Target, a RelE/ParE family toxin of a type II toxin-antitoxin system from Aequorivita: MQRPFRGKILKKSCLRTYKIKVLARARKEILEARNLYEARRKGFGKLFSLELQSEIERIGTNPFLFKKNEFGFSEIPMKRFPHLIIYSCIEDSIVIASIFHTSQNPKKKPR

Starting nanobody, numbered sequentially along the chain: QVQLVESGGGSVQAGGSLRLSCAASGSTISTYTMAWFRQAPGKGREGVAVIDRGTYYADAVKGRFTISQDNAKNTLYLQMNSLKPEDTAMYYCAAARLDLDDESGFLPFLYSYWGQGTQVTVSS

Predicted structure:
């Protein structure tokens, strides 16, 4: 029987909390996405915000949930919306760099 | 899960004082970042004061407003002194599980729990 490798598991009571920072690009993208989805259907902008918030909370408790790309950013897909949460961990902060719509040219992602 | 209920709003003349309260139930507020936001007619919701391990204030209220919490009563407060007509707004209590700073703490979309608000009206 093969045992999978299990990385270090951090207990919740011992987890280091990270301060959340949100770059201006991400703030603008969040506002635009919320307006877009609310215009498509009443209440969808709120739904977008709630899911985004839930995913940011997950990142804040375990920023290493997803591996980094070649530019040092991690990406986590939203479940209900075609966006990626693009972030990095710098010192004691989680920096939300972009809420990237997946239909965009990938070259427009943060570097 | 935390439920938040604001009280203490009302009408006051400029230069007056009010103390807002936010009673919390369902969870202890000491485990959350707590904040006051406000919304004037025709404007977006803006951050007023944030408390976690320290306190942070919007420039417009620095020196006039004081955020505090009483963990034994599970209650958040906003002491508002030297009130101005531009402070007229609906005031909301908010809570987040996130560890926020002096910038992110003022972003409403990072707060999961909200009260229904209490109106503050400041007349000349």
């Amino acid at each position: 029987m093969q045992r999978p490798f299990r990385g270090k598991i951090l207990k919740k009571s011992c987890l280091r909390t990270y301060k959340i920072k949100v770059l201006a690009r991400a703030r603008k993208e969040i506002l635009e996405a919320r307006n877009l989805y609310e215009a498509r259907r009443k209440g969808f902008g709120k739904l977008f915000s709630l899911e985004l918030q839930s995913e940011i909370e997950r990142i804040g408790t375990n920023p290493f949930l997803f591996k980094k790309n070649e530019f040092g950013f991690s990406e986590i897909p939203m479940k209900r919306f075609p966006h990626l949460i693009i972030y990095s961990c710098i010192e004691d902060s989680i920096v939300i760099a972009s809420i990237f719509h997946t239909s965009q040219n990938p070259k427009k992602k943060p570097r | 899960q935390v439920q938040l209920v604001e009280s203490g709003g009302g009408s006051v003349q400029a230069g007056g004082s009010l103390r807002l309260s936010c009673a919390a139930s369902g969870s202890t507020i000491s485990t959350y970042t707590m904040a006051w936001f406000r919304q004037a007619p025709g404007k977006g919701r803006e951050g007023v004061a944030v408390i976690d391990r320290g306190t942070y204030y919007a420039d417009a209220v620095k020196g006039r407003f004081t955020i505090s919490q009483d963990n034994a009563k599970n209650t958040l407060y906003l002491q508002m002194n030297s009130l101005k007509p531009e402070d007229t707004a609906m005031y909301y209590c908010a809570a987040a599980r996130l560890d926020l700073d002096d910038e992110s703490g003022f972003l409403p979309f990072l707060y999961s729990y909200w009260g229904q608000g209490t109106q503050v009206t400041v007349s000349s």

All structures and binding effects described here were predicted by computer, and none should be taken as a laboratory result.

## Mutant 1: positions 53 and 112

The mutations were R to S at position 53, in the binder's CDR2, and S to T at position 112, in CDR3. The score was essentially indifferent between this mutant and its parent, the best design so far, so the starting sequence was kept.

Binder R53 had sat close to the like-charged target K19, whereas serine only grazed the target. Binder S112 had hydrogen-bonded to target Q53 and E57, and threonine kept just the bond to Q53. The pose shifted, and binder R97 gained a salt bridge to E57. These gains and losses may have cancelled.

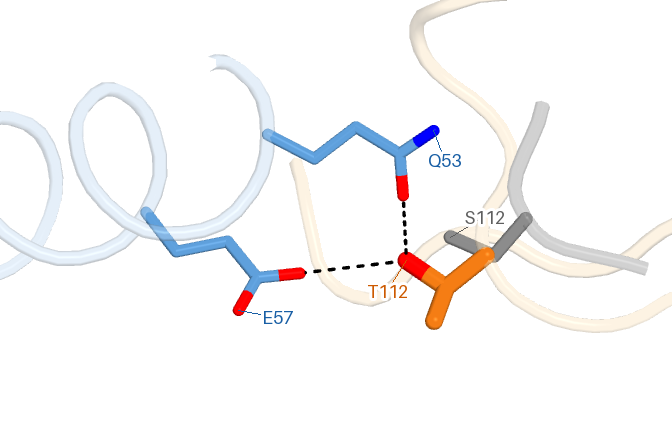
S to T at binder position 112 beside target Q53 and E57, with the old side chain gray, the new one orange and target residues blue. Each close-up shows one of several predicted models, with close polar atoms joined by dashes; some don't hold up in repeat predictions, and the text doesn't count them.

## Mutant 2: positions 101 and 107

This mutant carried D to Y at position 101 and L to Y at position 107, both in CDR3. The calculation strongly disfavored it.

In the parent, binder D101 lay against target K19 and formed a salt bridge with K21, while binder L107 rested on target V22 and R27. The mutant could not be placed reliably. Lost charge pairing or the bulk of two aromatic rings could have been responsible.

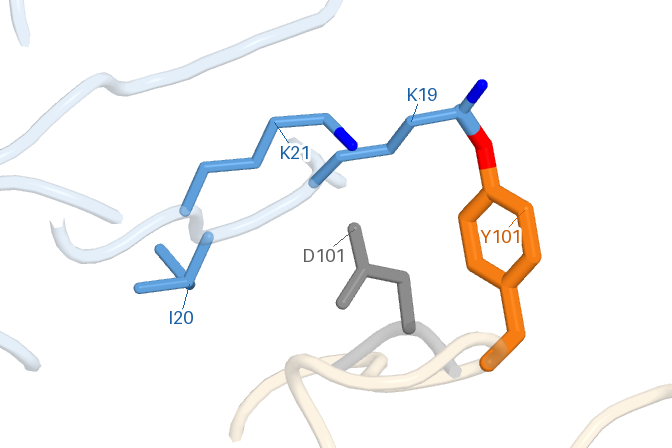
D to Y at binder position 101, with target K19, I20 and K21.

## Mutant 3: positions 110 and 111

Further along CDR3, L to F at position 110 was paired with Y to R at position 111. By the score, the result was far inferior.

Binder L110 had only brushed target V22, Q53 and I56, and binder Y111 had hydrogen-bonded to Q53 through its backbone. No dependable pose emerged, and those sparse contacts did little to explain why.

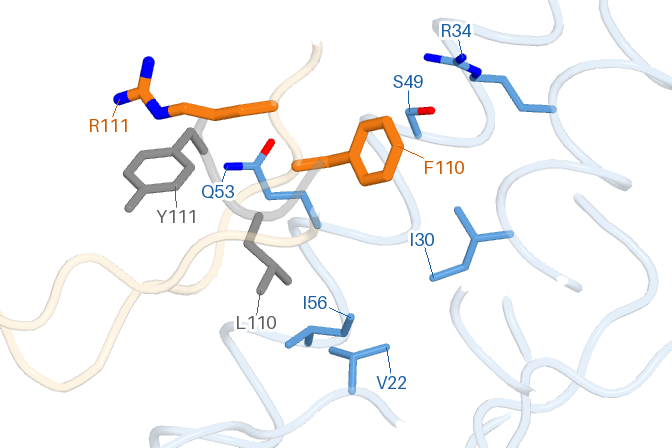
L to F at binder position 110 and Y to R at 111, with target V22, I30, R34, S49, Q53 and I56.

## Mutant 4: positions 109 and 111

The CDR3 mutations F to Q at position 109 and Y to H at position 111 were made together. The calculation strongly favored this mutant, and it became the parent.

Binder F109 had packed against target I30. Glutamine kept that contact and also reached target R34 and S49, on the helical part of the site. A flexible, polar side chain plausibly suited this mixed surface better than a phenyl ring. Both positions retained their backbone hydrogen bonds to target Q53.

Elsewhere, salt bridges formed from binder D52 to target K19 and from binder R97 to target E57. Binder D101 traded its salt bridge with target K21 for a backbone pairing with target I20, and binder S104 lost its hydrogen bond to I20. Neither mutation was tested alone, so the credit belonged to the pair.

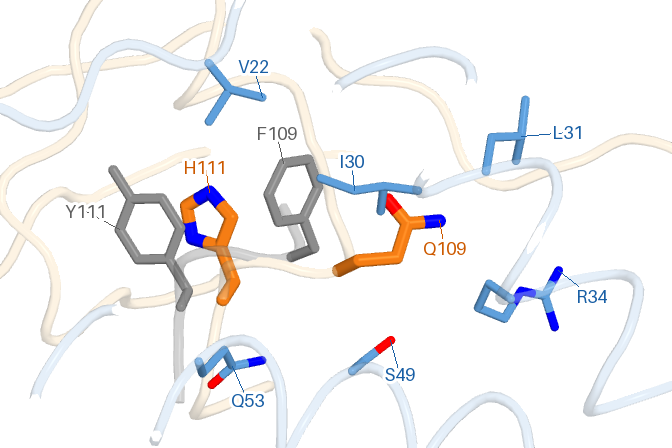
F to Q at binder position 109 and Y to H at 111, with target V22, I30, L31, R34, S49 and Q53.

## Mutant 5: positions 100 and 110

Next came L to G at position 100 and L to F at position 110, both in CDR3. This combination was far inferior to the new parent by the score.

Binder L100 had packed on I20, in a target strand, and binder L110 had settled against L52, in a target helix. The mutant's placement was uncertain. Glycine offered no side chain to cover I20, and phenylalanine may have been a poor shape for the leucine's site.

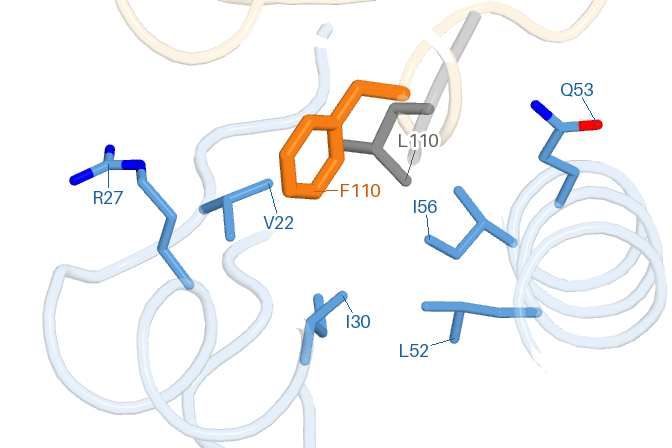
L to F at binder position 110, with target V22, R27, I30, L52, Q53 and I56.

## Mutant 6: positions 100 and 110

The same leucines were changed to other residues: L to K at position 100 and L to V at position 110. The mutant was heavily disfavored by the calculation.

Lysine made no lasting contact where leucine had covered target I20. The shorter valine left target L52 and only skimmed I20 and V22. As the pose moved, binder R97 took up contacts with target T17 and I20, but its salt bridge to target E57 disappeared, as did that from binder D52 to target K19. The new polar contacts apparently could not replace the lost hydrophobic packing and charge pairs.

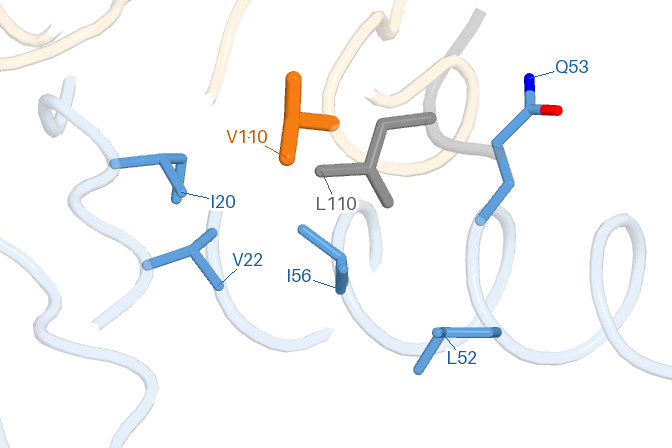
L to V at binder position 110, with target I20, V22, L52, Q53 and I56.

## Mutant 7: positions 100 and 101

With L to I at position 100 and D to A at position 101, the design was far inferior by the score.

Although as hydrophobic as leucine, isoleucine hardly reached target I20, suggesting that shape mattered. Alanine still touched target K19 but lacked the aspartate's contact with K21 and backbone pairing with I20. The salt bridges from binder D52 to target K19 and binder E103 to target R27 were also lost.

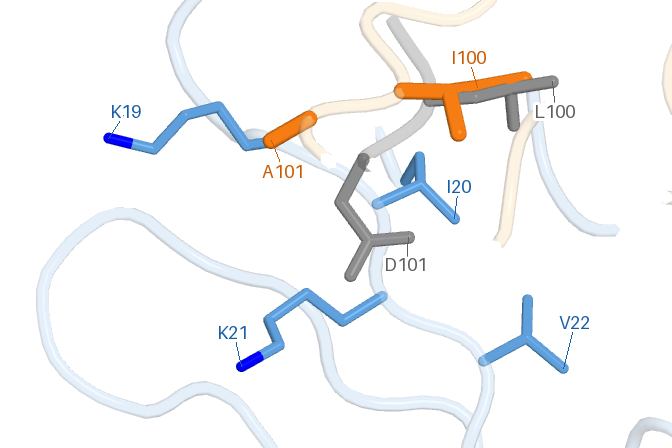
L to I at binder position 100 and D to A at 101, with target K19, I20, K21 and V22.

## Mutant 8: positions 100 and 110

This mutant combined L to D at position 100 with L to H at position 110. The calculation disfavored it by a wide margin.

No trustworthy pose was found. The leucines had lain against target I20 and L52, nonpolar side chains with nothing to offer a carboxylate or an imidazole in return for the water they would shed. That mismatch was a likely cause.

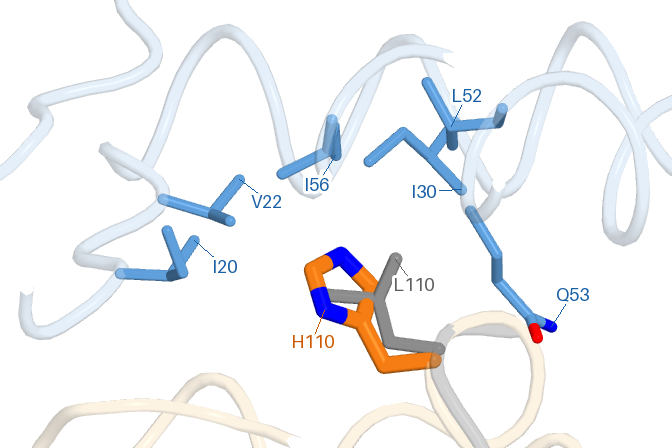
L to H at binder position 110, overlaid on the parent's pose, with target I20, V22, I30, L52, Q53 and I56.

## Mutant 9: positions 98 and 109

Within CDR3, L to I at position 98 accompanied Q to H at position 109. The score rated the mutant far inferior.

Binder L98 had packed on target I56 and E57, whereas isoleucine touched I20, Q53 and I56. Histidine kept the glutamine's contacts with target I30, R34 and Q53 and added a hydrogen bond to R34, but lost S49. Binder L107 also came away from target V22. These modest changes did not clearly account for so large a drop, and an extra hydrogen bond was evidently no guarantee of improvement.

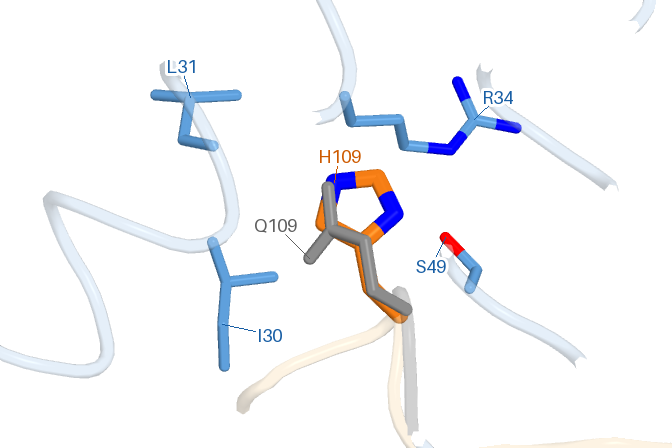
Q to H at binder position 109, with target I30, L31, R34 and S49.

## Mutant 10: positions 52 and 103

The mutations were D to Y at position 52, in CDR2, and E to S at position 103, in CDR3. This mutant was superior by the score and replaced the parent.

Binder D52 had formed a salt bridge with target K19, whereas tyrosine had no persistent target contact. Binder E103 had packed and paired with target R27. Serine instead hydrogen-bonded to the backbone of target V22 and, through its own backbone, to R27.

Nearby, binder D101 regained its salt bridge to target K21 at the expense of its backbone pairing with I20, and binder S104 again bonded to the I20 backbone. Binder D99 lost a salt bridge to target K19. A small hydroxyl side chain may have let the loop fit the target strand better, although a contribution from tyrosine could not be excluded.

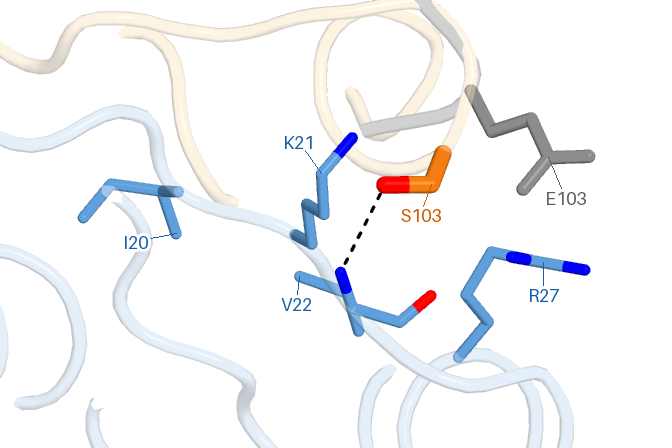
E to S at binder position 103, with target I20, K21, V22 and R27.

## Mutant 11: positions 109 and 111

Q to I at position 109 was combined with H to N at position 111. Against the updated parent, the calculation strongly disfavored the pair.

Binder Q109 had spanned target I30, R34 and S49, and both positions had backbone hydrogen bonds to target Q53. The mutant had no reliable pose. Branched isoleucine may have lacked the necessary reach, but the asparagine's effect could not be separated out.

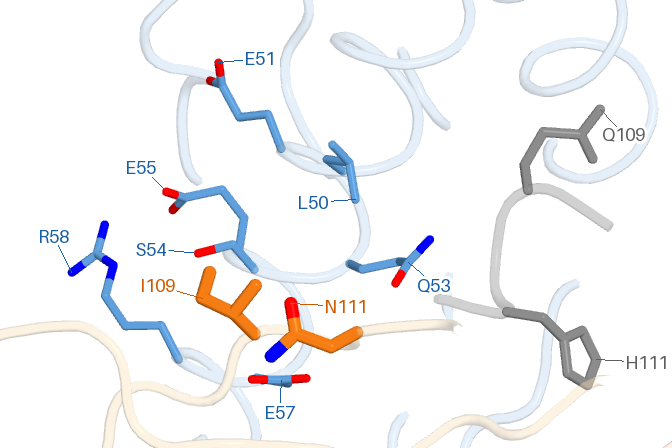
Q to I at binder position 109 and H to N at 111, overlaid on the parent's pose, with target residues including Q53, S54 and E57.

## Mutant 12: positions 97 and 100

Two CDR3 side chains were shortened, by R to S at position 97 and L to A at position 100. The mutant proved far inferior by the score.

Binder R97 had lain against the oppositely charged target E57, and binder L100 against target I20. The smaller residues probably fell short of both partners, though the pose was too uncertain to confirm this.

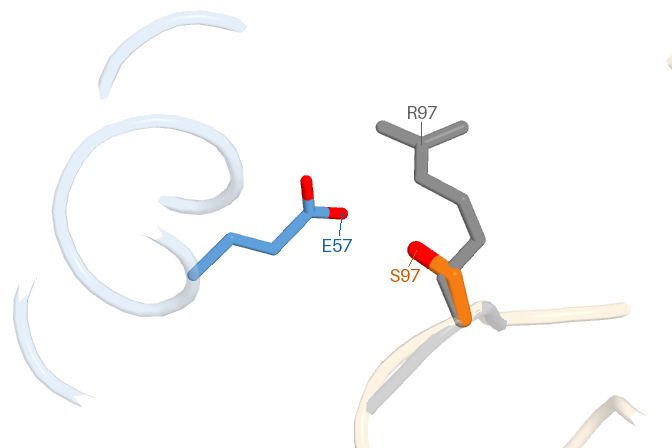
R to S at binder position 97, overlaid on the parent's pose, with target E57.

## Mutant 13: positions 101 and 107

Here D to Y at position 101 was joined by L to R at position 107. The calculation weighed heavily against them.

The model could not settle on a placement. Tyrosine removed the charge that had paired with target K21, and arginine put a positive charge where leucine had packed on target V22 and R27. Both plausibly suited this basic stretch poorly.

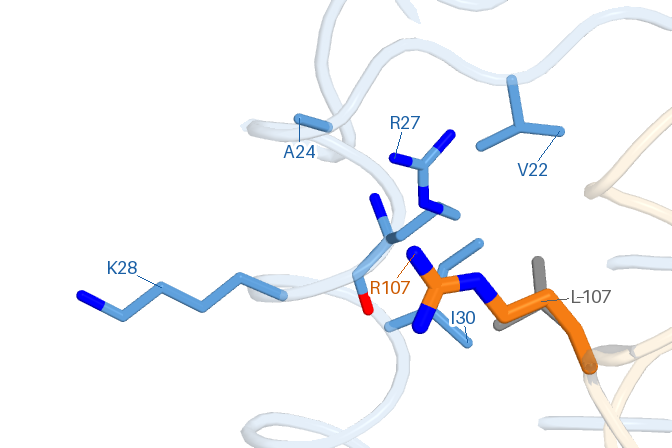
L to R at binder position 107, overlaid on the parent's pose, with target V22, A24, R27, K28 and I30.

## Mutant 14: positions 107 and 110

The mutations L to A at position 107 and L to I at position 110 left both sites nonpolar. By the score, the design was far inferior.

The leucines had contacted target V22 and R27, and target L52, respectively. No convincing pose remained. Alanine's small size or isoleucine's different branching may have spoiled the packing.

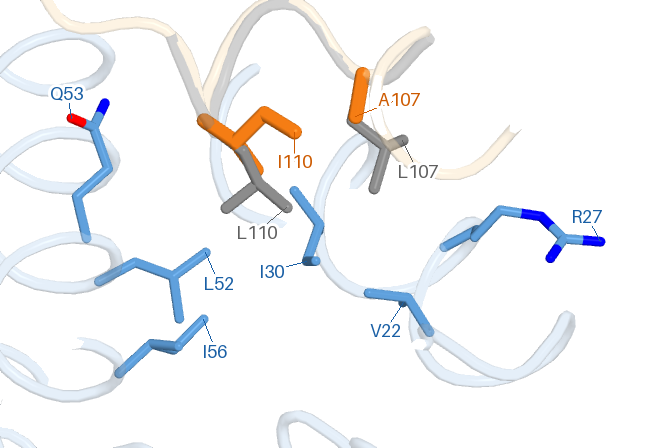
L to A at binder position 107 and L to I at 110, overlaid on the parent's pose, with target V22, R27, I30, L52, Q53 and I56.

## Mutant 15: positions 101 and 107

D to G at position 101 and L to E at position 107 gave a mutant that was strongly disfavored by the calculation.

Its pose was unreliable. Glycine could not keep the salt bridge to target K21. Glutamate might in principle have paired with target R27, but was a poor substitute for leucine against the nonpolar target V22.

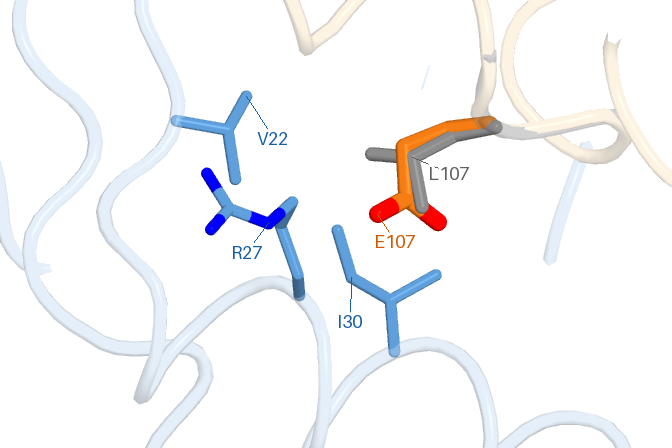
L to E at binder position 107, overlaid on the parent's pose, with target V22, R27 and I30.

## Mutant 16: positions 98 and 100

This mutant had L to I at position 98 and L to V at position 100. It was far inferior to the parent by the score.

Both leucines had packed on target I20, with binder L98 also touching target I56 and E57. The mutant could not be positioned with confidence. Its new residues branched closer to the backbone, which may have altered both their reach and the loop's shape.

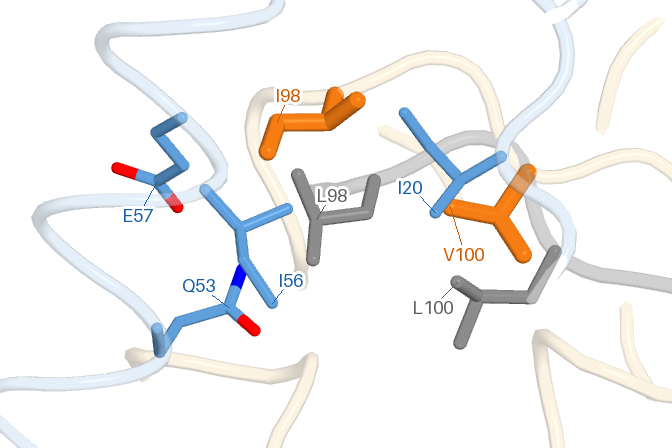
L to I at binder position 98 and L to V at 100, with target I20, Q53, I56 and E57.

## Mutant 17: positions 104 and 110

In CDR3, S to F at position 104 was paired with L to Q at position 110. The calculation disfavored the result by a large margin.

Binder S104 had hydrogen-bonded to the backbone of target I20 and nestled against V22, while binder L110 had packed on target L52. No credible pose was obtained. A bulky ring in place of the hydroxyl, or an amide at a hydrophobic contact, could each have been disruptive.

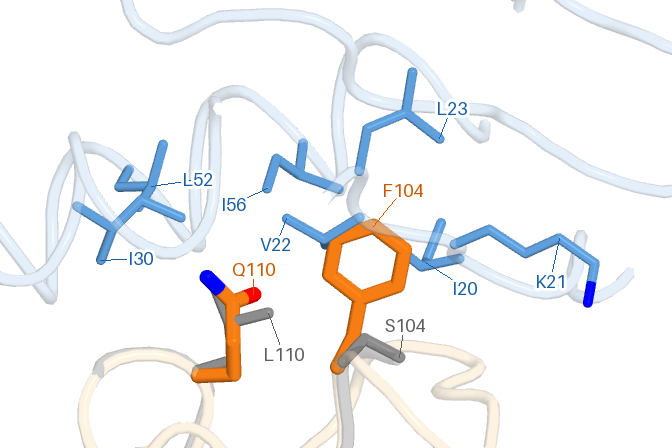
S to F at binder position 104 and L to Q at 110, overlaid on the parent's pose, with target residues including I20, V22 and L52.

## Mutant 18: positions 100 and 101

L to W at position 100 came with D to G at position 101. The score placed this mutant as far inferior.

Its placement was doubtful. Tryptophan may have been too large for the leucine's position against target I20, and glycine gave up the aspartate's side-chain contacts with target K19 and K21.

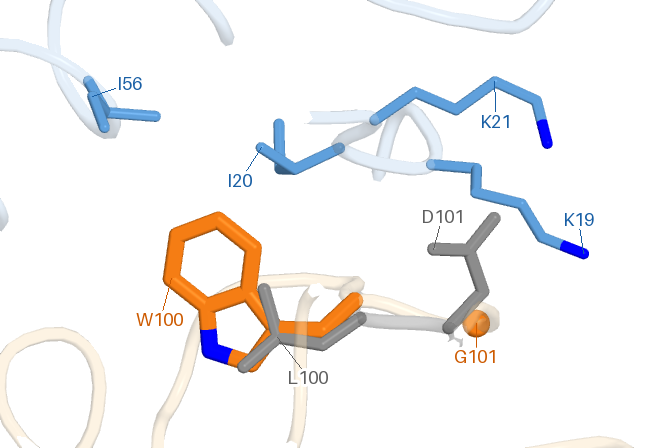
L to W at binder position 100 and D to G at 101, overlaid on the parent's pose, with target K19, I20, K21 and I56.

## The resulting design

Mutant 10 was the best overall, far superior to the starting nanobody by the score and with a confidently predicted interface. It carried D to Y at position 52, E to S at position 103, F to Q at position 109 and Y to H at position 111.

Final sequence: QVQLVESGGGSVQAGGSLRLSCAASGSTISTYTMAWFRQAPGKGREGVAVIYRGTYYADAVKGRFTISQDNAKNTLYLQMNSLKPEDTAMYYCAAARLDLDDSSGFLPQLHSYWGQGTQVTVSS

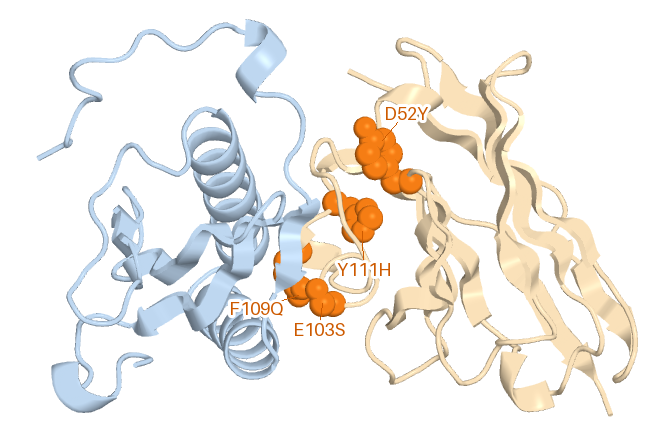
The whole final complex, with the target pale blue, the binder pale orange and the side chains that differ from the start as orange spheres.

The predictions favored an interface carried by CDR3, with leucines at binder positions 98, 100, 107 and 110 covering target I20, V22, L52 and I56. Every mutant that replaced one was strongly disfavored, even when the replacement was isoleucine or valine. Since mutations always came in pairs, the need for each individual leucine remained an inference.

Along the target strand, the favored design paired the backbone of binder D99 with target I20, set an acidic residue at binder position 101 against target K21, and used small hydroxyl side chains at 103 and 104 to bond to the target backbone. On the helices, it placed binder Q109 across target I30, R34 and S49, and binder R97 against target E57. Binder H111 and S112 joined Q109 in hydrogen-bonding to target Q53.

The predictions argued against shrinking, enlarging or charging the leucines, removing the aspartate at binder position 101, or adding bulk at 104. Salt bridges from binder positions 52 and 103 were dispensable, suggesting that close packing and backbone hydrogen bonds mattered more to the modelled binding than pairing every charge.